Substitutions in a minibinder against a cyanobacterial Mov34/MPN/PAD-1 family protein

The binder covered a surface made largely of β-strands, bordered by short helices and loops, on a Mov34/MPN/PAD-1 family protein from Cyanophyceae. All structures and outcomes described here were computed, and none was tested experimentally.

Target sequence: MMKASLTLQEHHYELLKELLQHDDGTEGAAYLLCGNSFIISDPWDRQEHHKFISYAVEKVPDEDVVSQSQLHITWKTDSFVKTLKQAKIRGLTVAIIHSHSDLLAFSEQDDLNEPDLVDLAKNRNGLDTNLLSLILMPSGEMIGRLSRKMCKV

Starting binder, 75 residues: NEEEKEIIRERFRDELRDLKENFEEYLDDPDFDLDEKEEFDVEELSETEDIVFYEFENKKGDRLYLLEFEERENQ

Modelled complex:
Amino acid sequence: MMKASLTLQEHHYELLKELLQHDDGTEGAAYLLCGNSFIISDPWDRQEHHKFISYAVEKVPDEDVVSQSQLHITWKTDSFVKTLKQAKIRGLTVAIIHSHSDLLAFSEQDDLNEPDLVDLAKNRNGLDTNLLSLILMPSGEMIGRLSRKMCKV
Amino acid sequence: NEEEKEIIRERFRDELRDLKENFEEYLDDPDFDLDEKEEFDVEELSETEDIVFYEFENKKGDRLYLLEFEERENQ
């Protein structure tokens, strides 16, 4: 059973909006480095709780971007690997965030890509490594999910 | 309704205490007002079946955002 939360500090949320919200609706991507802790029994519901807090925002560099439009963004993993190295050194968790123009949900393509990203994170940082996936809308709405379990694809 | 909002405020006060006690090293602004006695506004920015996203604003206008992920059954 998994419960998770992410606390975003105001300036990180505002920076993410600045980096990812494009006037023409083109999708963008960024990384969020997060502090983390684990509560074995949350007082409110007695469940395990993974807690995350925003620590730093890093843009996916333009040279990593392979293609982008109002419907997708695809990028090389070079910057993700660098970000994973920084996170490992500091004991942080990485969140991958991208924007959507219309859909407040993870797409089928997002679901297809996630196992490879989780595998890369675990291969670089250890089998216990978590990966957060986040989506930001033009409205400022957000959704997220935690990839704690390996999905066999 | 206001009773539901007060429950959310009480939960957020607990989150602020935890943040101050356990995450102080990650705070960019250590002067951010986390005083549990201070009243603050709560606004739900989005809700899906599995996720709730809140904005909390104190009287000074400082904000924090909380994204909660509920566990989903695999289908």

In the starting design, the binder's helix lay across target Trp44, Lys51 and Ile53, while its third strand paired with the target backbone at Ala4, Leu6 and Leu8. Each mutant was made from, and compared with, the current lead, initially this design. Substitutions always refer to the binder.

Leu27His/Phe53Val/Glu68Phe was predicted to be deleterious. Binder Phe53 had rested against target Leu8, Tyr13, Glu141 and Met142, whereas valine only grazed Met142. The new Phe68 reached target Ser5, but probably could not compensate for the missing ring.

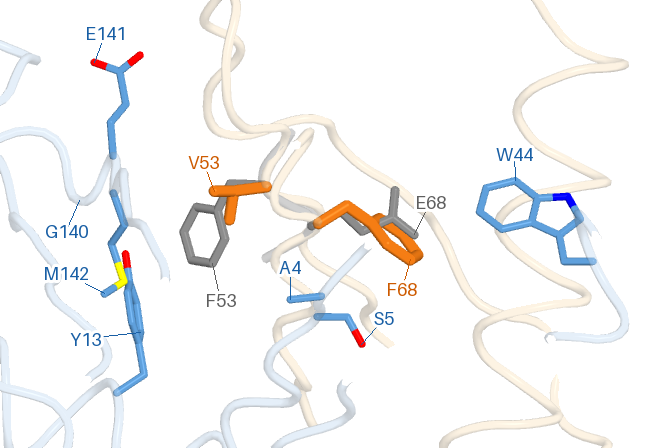
Phe53Val and Glu68Phe near target Ser5, Tyr13 and Met142, with old side chains gray, new ones orange and target residues blue. Only one of the repeated predictions is pictured each time, with dashes for its possible hydrogen bonds; the discussion ignores those that don't recur across predictions.

Asp14Ala/Leu27Met was neutral in the calculation. Alanine gave up a hydrogen bond to target Trp44, which therefore appeared dispensable, and methionine brushed target Gln9 and Ile53 as leucine had.

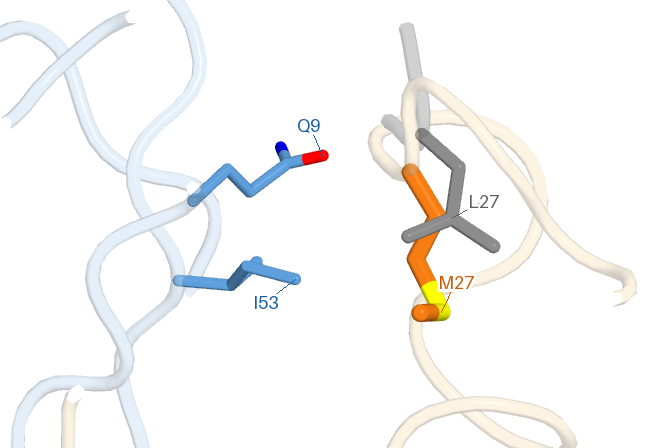
Leu27Met beside target Gln9 and Ile53.

Leu45Glu/Phe69Asn/Glu71Gln was strongly disfavored. No reliable pose was obtained, so new contacts could not be assessed. Binder Phe69 had sat among target Ala4, Leu132, Gly144 and Arg145, and a small polar replacement there was a plausible cause, though not an isolated one.

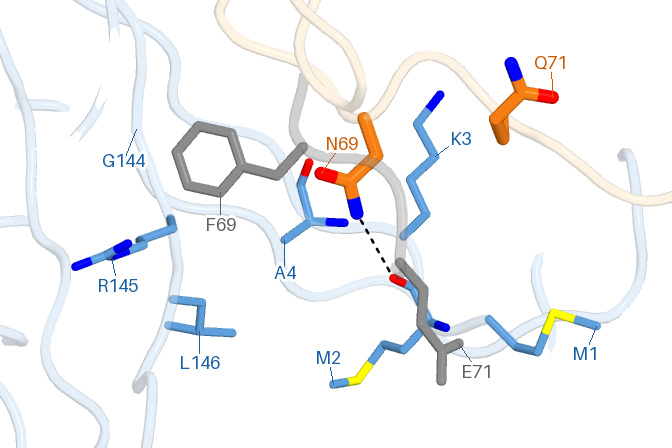
Phe69Asn and Glu71Gln near target Met2, Ala4 and Arg145.

Leu19Ile/Ile51Ser was predicted to be beneficial and became the current lead. Ser51 kept isoleucine's contact with target Ile143 and added a hydrogen bond to the backbone of target Gly144, suggesting that a small hydroxyl suited this strand edge. Ile19 touched target Thr7 and Ile53 only lightly.

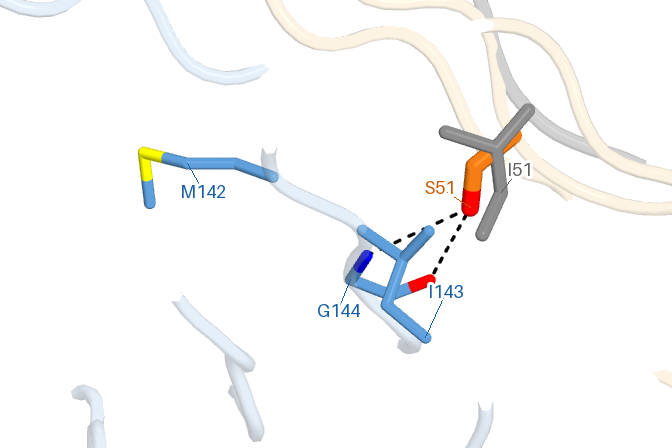
Ile51Ser beside target Met142, Ile143 and Gly144.

The calculation favored Leu45Ile/Glu70Gly/Asn74Ile, which was carried forward as the current lead. Asn74 had made no persistent contact, whereas isoleucine settled against target Glu114, Pro115, Val118 and Lys149 and formed a backbone hydrogen bond with Arg148. Gly70 paired with the backbone of target Leu146, and Ile45 met target Glu141. Together they appeared to anchor the binder's last strand through backbone pairing and hydrophobic burial.

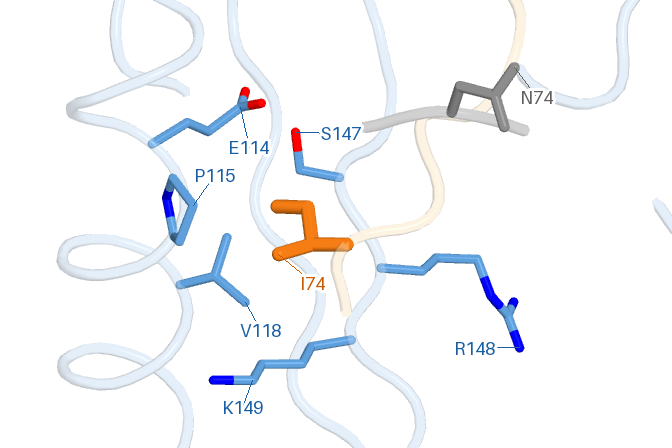
Asn74Ile near target Glu114, Pro115 and Val118, with the old binder superposed on the new pose.

Glu15Lys/Gln75Leu was disfavored. A salt bridge from binder Glu15 to target Lys51 gave way to neighboring positive charges, a likely source of repulsion. Leu75 remained at the fringe, near target Lys149 and Lys152.

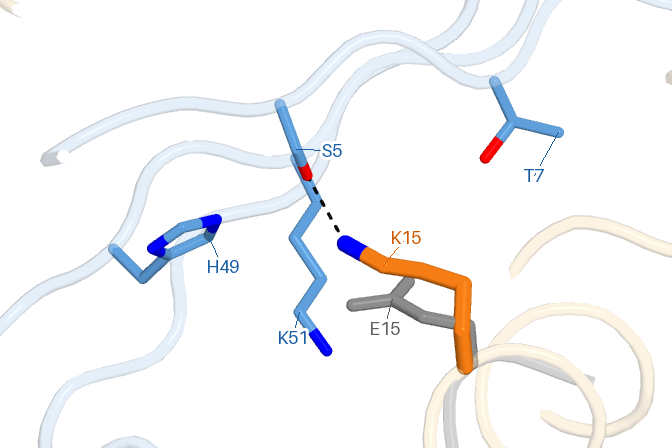
Glu15Lys beside target Thr7 and Lys51.

Asp29Leu/Ser51Asn/Tyr65Ile was predicted to be deleterious. Asn51 retained the bond to target Gly144, and Leu29 made no lasting contact. Ile65 preserved strand pairing with target Leu8 but lost tyrosine's contact with target Glu10, and binder Arg63 lost its salt bridge to that glutamate. The shorter side chain may have covered this patch less well.

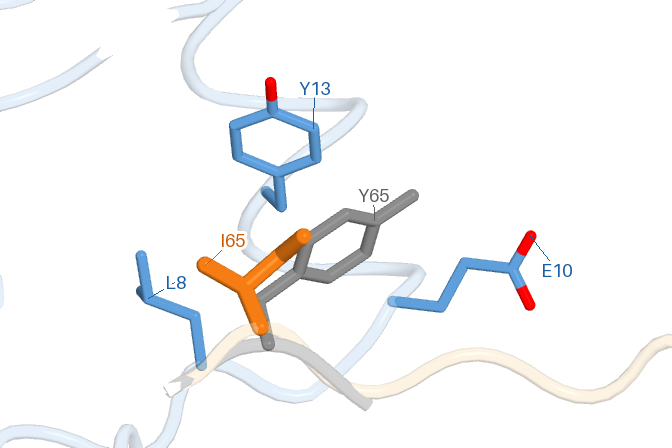
Tyr65Ile beside target Leu8, Glu10 and Tyr13.

The calculation disfavored Ser51Ile/Tyr65His/Gln75Ile. Restoring Ile51 removed the hydrogen bond to target Gly144, while His65, like isoleucine before it, fell short of target Glu10. Either loss could have contributed. Ile75 had no stable partner.

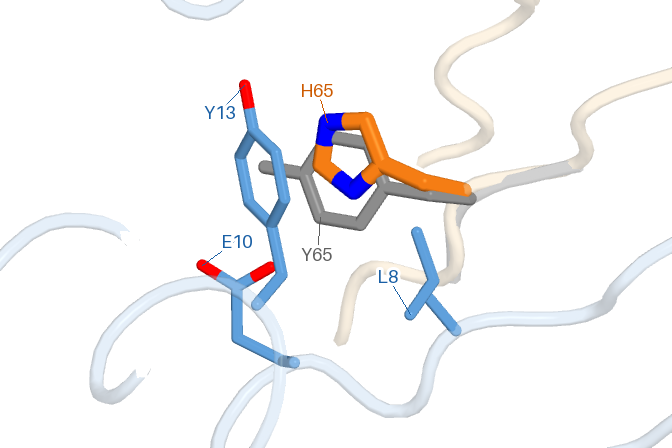
Tyr65His beside target Leu8, Glu10 and Tyr13.

Phe53Tyr/Phe69Tyr/Ile74Gln was predicted to be strongly deleterious. Tyr53 lost contact with target Tyr13, Tyr69 with target Ser5, Leu6 and Leu146, and Gln74 left the patch around target Pro115. Each substitution added polarity at a hydrophobic contact, where burying a hydroxyl or amide was probably costly.

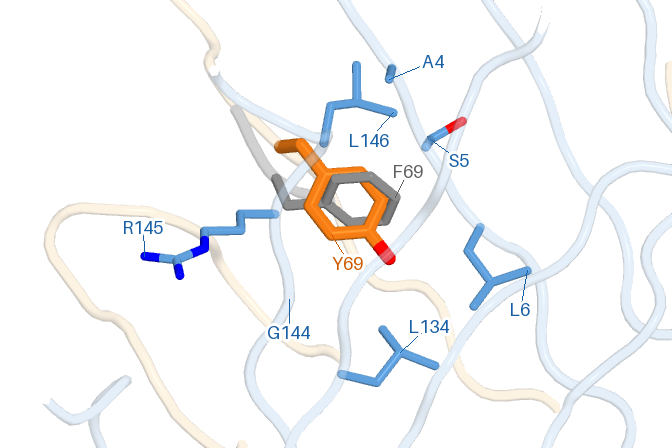
Phe69Tyr among target Ala4, Leu6, Gly144 and Leu146.

Leu27His/Asp62His/Arg72Asn was disfavored. Binder Arg72 had formed a salt bridge with target Glu114 and a hydrogen bond to the Asp111 backbone; the shorter, uncharged asparagine still hydrogen-bonded to Glu114 but no longer reached Asp111. His27 lost contact with target Gln9, as did the neighboring binder backbone, while position 62 stayed peripheral.

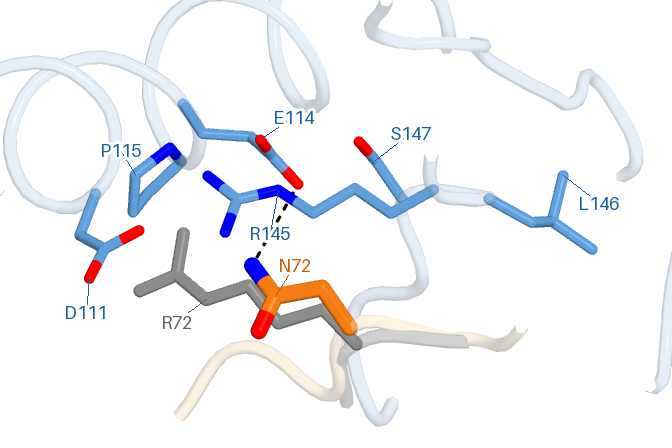
Arg72Asn near target Asp111, Glu114 and Arg145.

Glu15Thr/Phe32Leu/Arg63Lys was predicted to be neutral. Salt bridges from binder position 15 to target Lys51 and from position 63 to target Glu10 both disappeared, so neither seemed essential. Position 32 stayed off the interface. Removing the charge at position 15 was apparently easier to accommodate than reversing it.

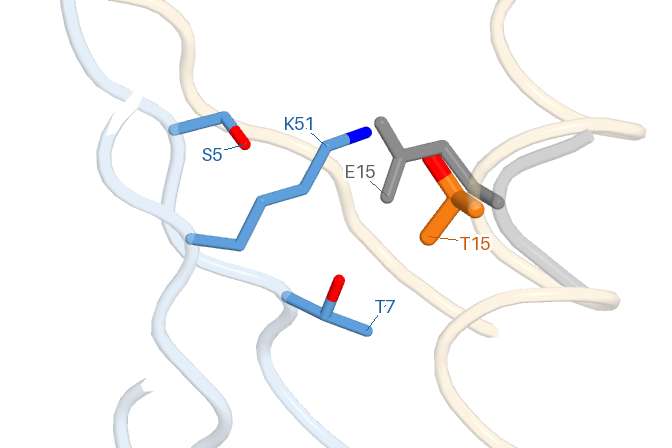
Glu15Thr beside target Thr7 and Lys51.

Asp18Tyr/Glu71Lys/Glu73Asp made little computed difference. Tyr18 gained a hydrogen bond to target Ser37 and lay against Ile39 and Lys51. However, Lys71 forfeited the salt bridge to target Arg148, and Asp73 withdrew from target Met150. The gains and losses may have cancelled.

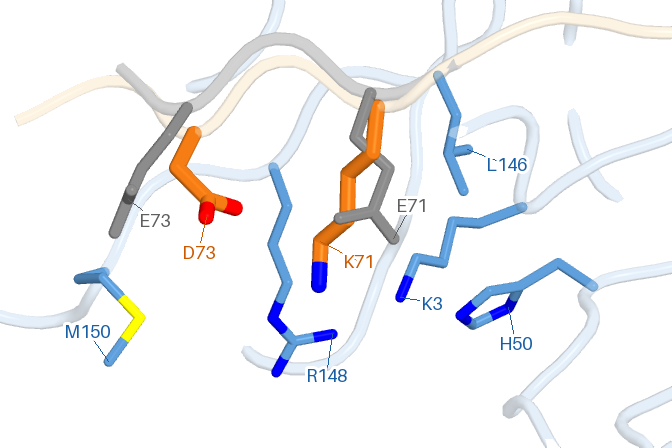
Glu71Lys and Glu73Asp near target Lys3, Arg148 and Met150.

The calculation strongly disfavored Leu27Tyr/Ile45Tyr/Arg72Lys. Tyr27 still met target Gln9, but the bulky Tyr45 lost contact with target Glu141, and binder Ser46 lost its bond to the Met142 backbone. Lys72 formed a salt bridge with target Asp111 instead of Glu114, suggesting that charge alone did not reproduce arginine's ability to span both. Which change cost most was unresolved.

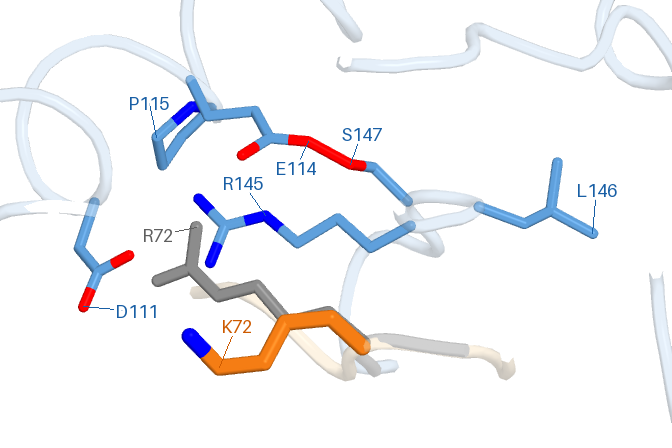
Arg72Lys near target Asp111, Glu114 and Arg145.

Tyr26Met/Leu27Ile/Asp29Gln was predicted to be neutral. Met26 kept tyrosine's contacts with target Gly35, Ile53, Tyr55 and Leu92, implying that a flexible hydrophobic chain could serve there. Ile27 shifted from target Gln9 to Ile53, and Gln29 gained a hydrogen bond to the target Glu10 backbone without net benefit.

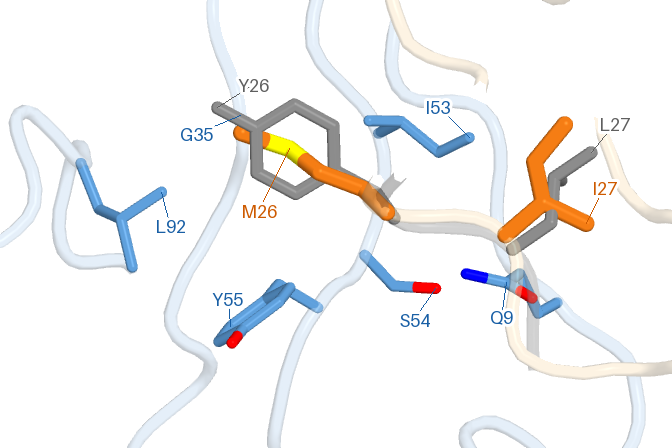
Tyr26Met and Leu27Ile near target Gln9, Ile53, Tyr55 and Leu92.

Phe53Glu/Arg63Asn/Glu71Phe was strongly disfavored. Glu53 hydrogen-bonded to the target Met142 backbone but lost Tyr13 and Glu141, and its charge probably suited the aromatic site poorly. Asn63 exchanged a salt bridge for hydrogen bonds at target Glu10. Phe71 kept its neighbors but not the salt bridge to target Arg148, a loss that had been tolerated in the Lys71 mutant.

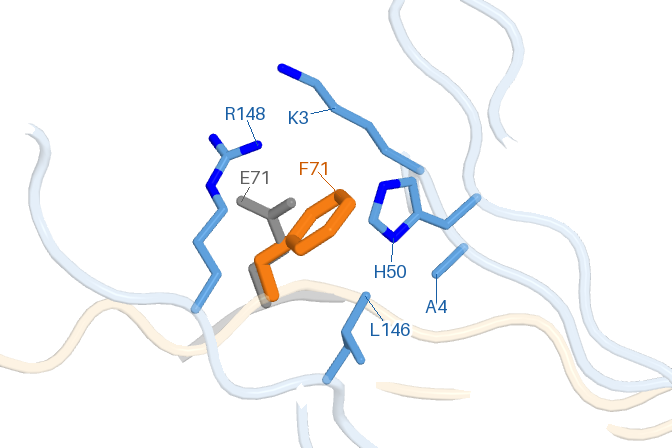
Glu71Phe near target Lys3, Leu146 and Arg148.

Asp14Gln/Gln75Asn had a neutral predicted effect. Gln14 moved from target Trp44 to Pro43, again suggesting that the tryptophan hydrogen bond was optional. Position 75 still only skimmed target Lys149.

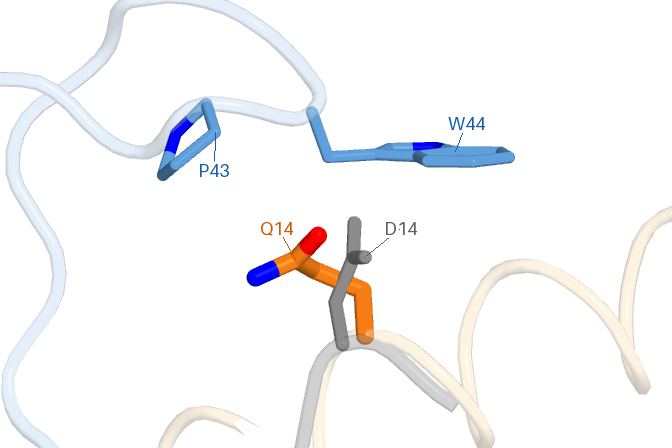
Asp14Gln beside target Pro43 and Trp44.

Phe32Leu/Ile45Leu/Ile74Asn was predicted to be deleterious. Asn74 abandoned target Glu114, Pro115, Val118 and Lys149 for Met150 and lost the backbone bond to Arg148. Leu45 loosened from target Glu141, and Leu32 made no contact. The result supported a hydrophobic anchor at position 74, without separating it from position 45.

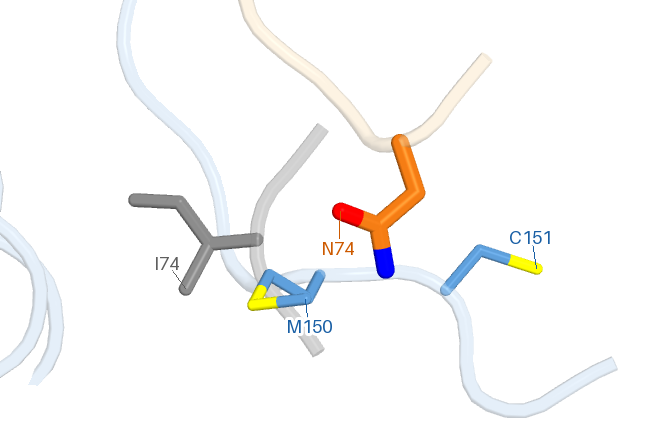
Ile74Asn near target Met150 and Cys151, with the old binder superposed on the new pose.

Asp28Ser/Asp62Glu was neither favored nor disfavored. Ser28 retained the backbone hydrogen bond to target Gln9 and added a hydrogen bond to His11, apparently worth little. Glu62, like aspartate, only brushed target Glu10.

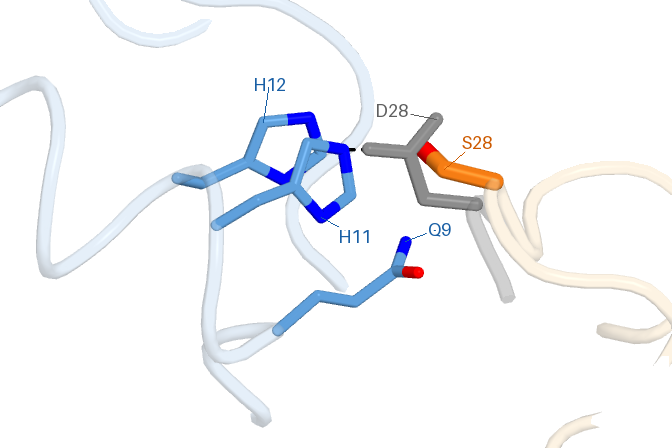
Asp28Ser beside target Gln9, His11 and His12.

The best design overall carried Leu19Ile/Leu45Ile/Ile51Ser/Glu70Gly/Asn74Ile. It was strongly favored over the starting design, and its interface was predicted with confidence.

Final binder: NEEEKEIIRERFRDELRDIKENFEEYLDDPDFDLDEKEEFDVEEISETEDSVFYEFENKKGDRLYLLEFGEREIQ

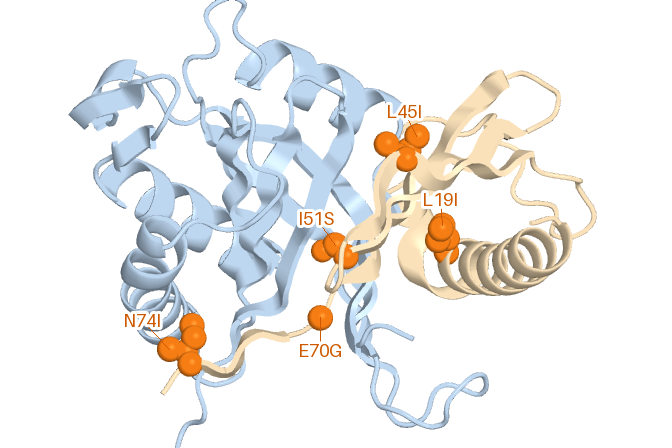
The final complex, with the target pale blue, the binder pale orange and side chains that differed from the start as orange spheres.

Because substitutions were made in groups, preferences at single positions remained inferences. The predictions favored a binder that paired with both target strands, from Lys3 to Leu8 and from Leu146 to Arg148, with glycine at binder position 70 between the paired segments. They favored phenylalanine at 69 against target Ala4, Leu6 and Leu132, phenylalanine at 53 against Tyr13 and Met142, and tyrosine at 65 across Leu8, Glu10 and Tyr13. Isoleucine suited position 74, over target Pro115 and Val118, and position 45, beside Glu141. The preferred polar residues were serine at 51, bonded to target Gly144, and arginine at 72, spanning target Asp111 and Glu114.

Binder positions 14, 26, 28 and 62 tolerated the changes tried, and extra peripheral hydrogen bonds brought no clear gain. The predictions argued against smaller or more polar side chains at 53, 65, 69 and 74, a bulky ring at 45, histidine or tyrosine at 27, and a positive charge at 15 facing target Lys51.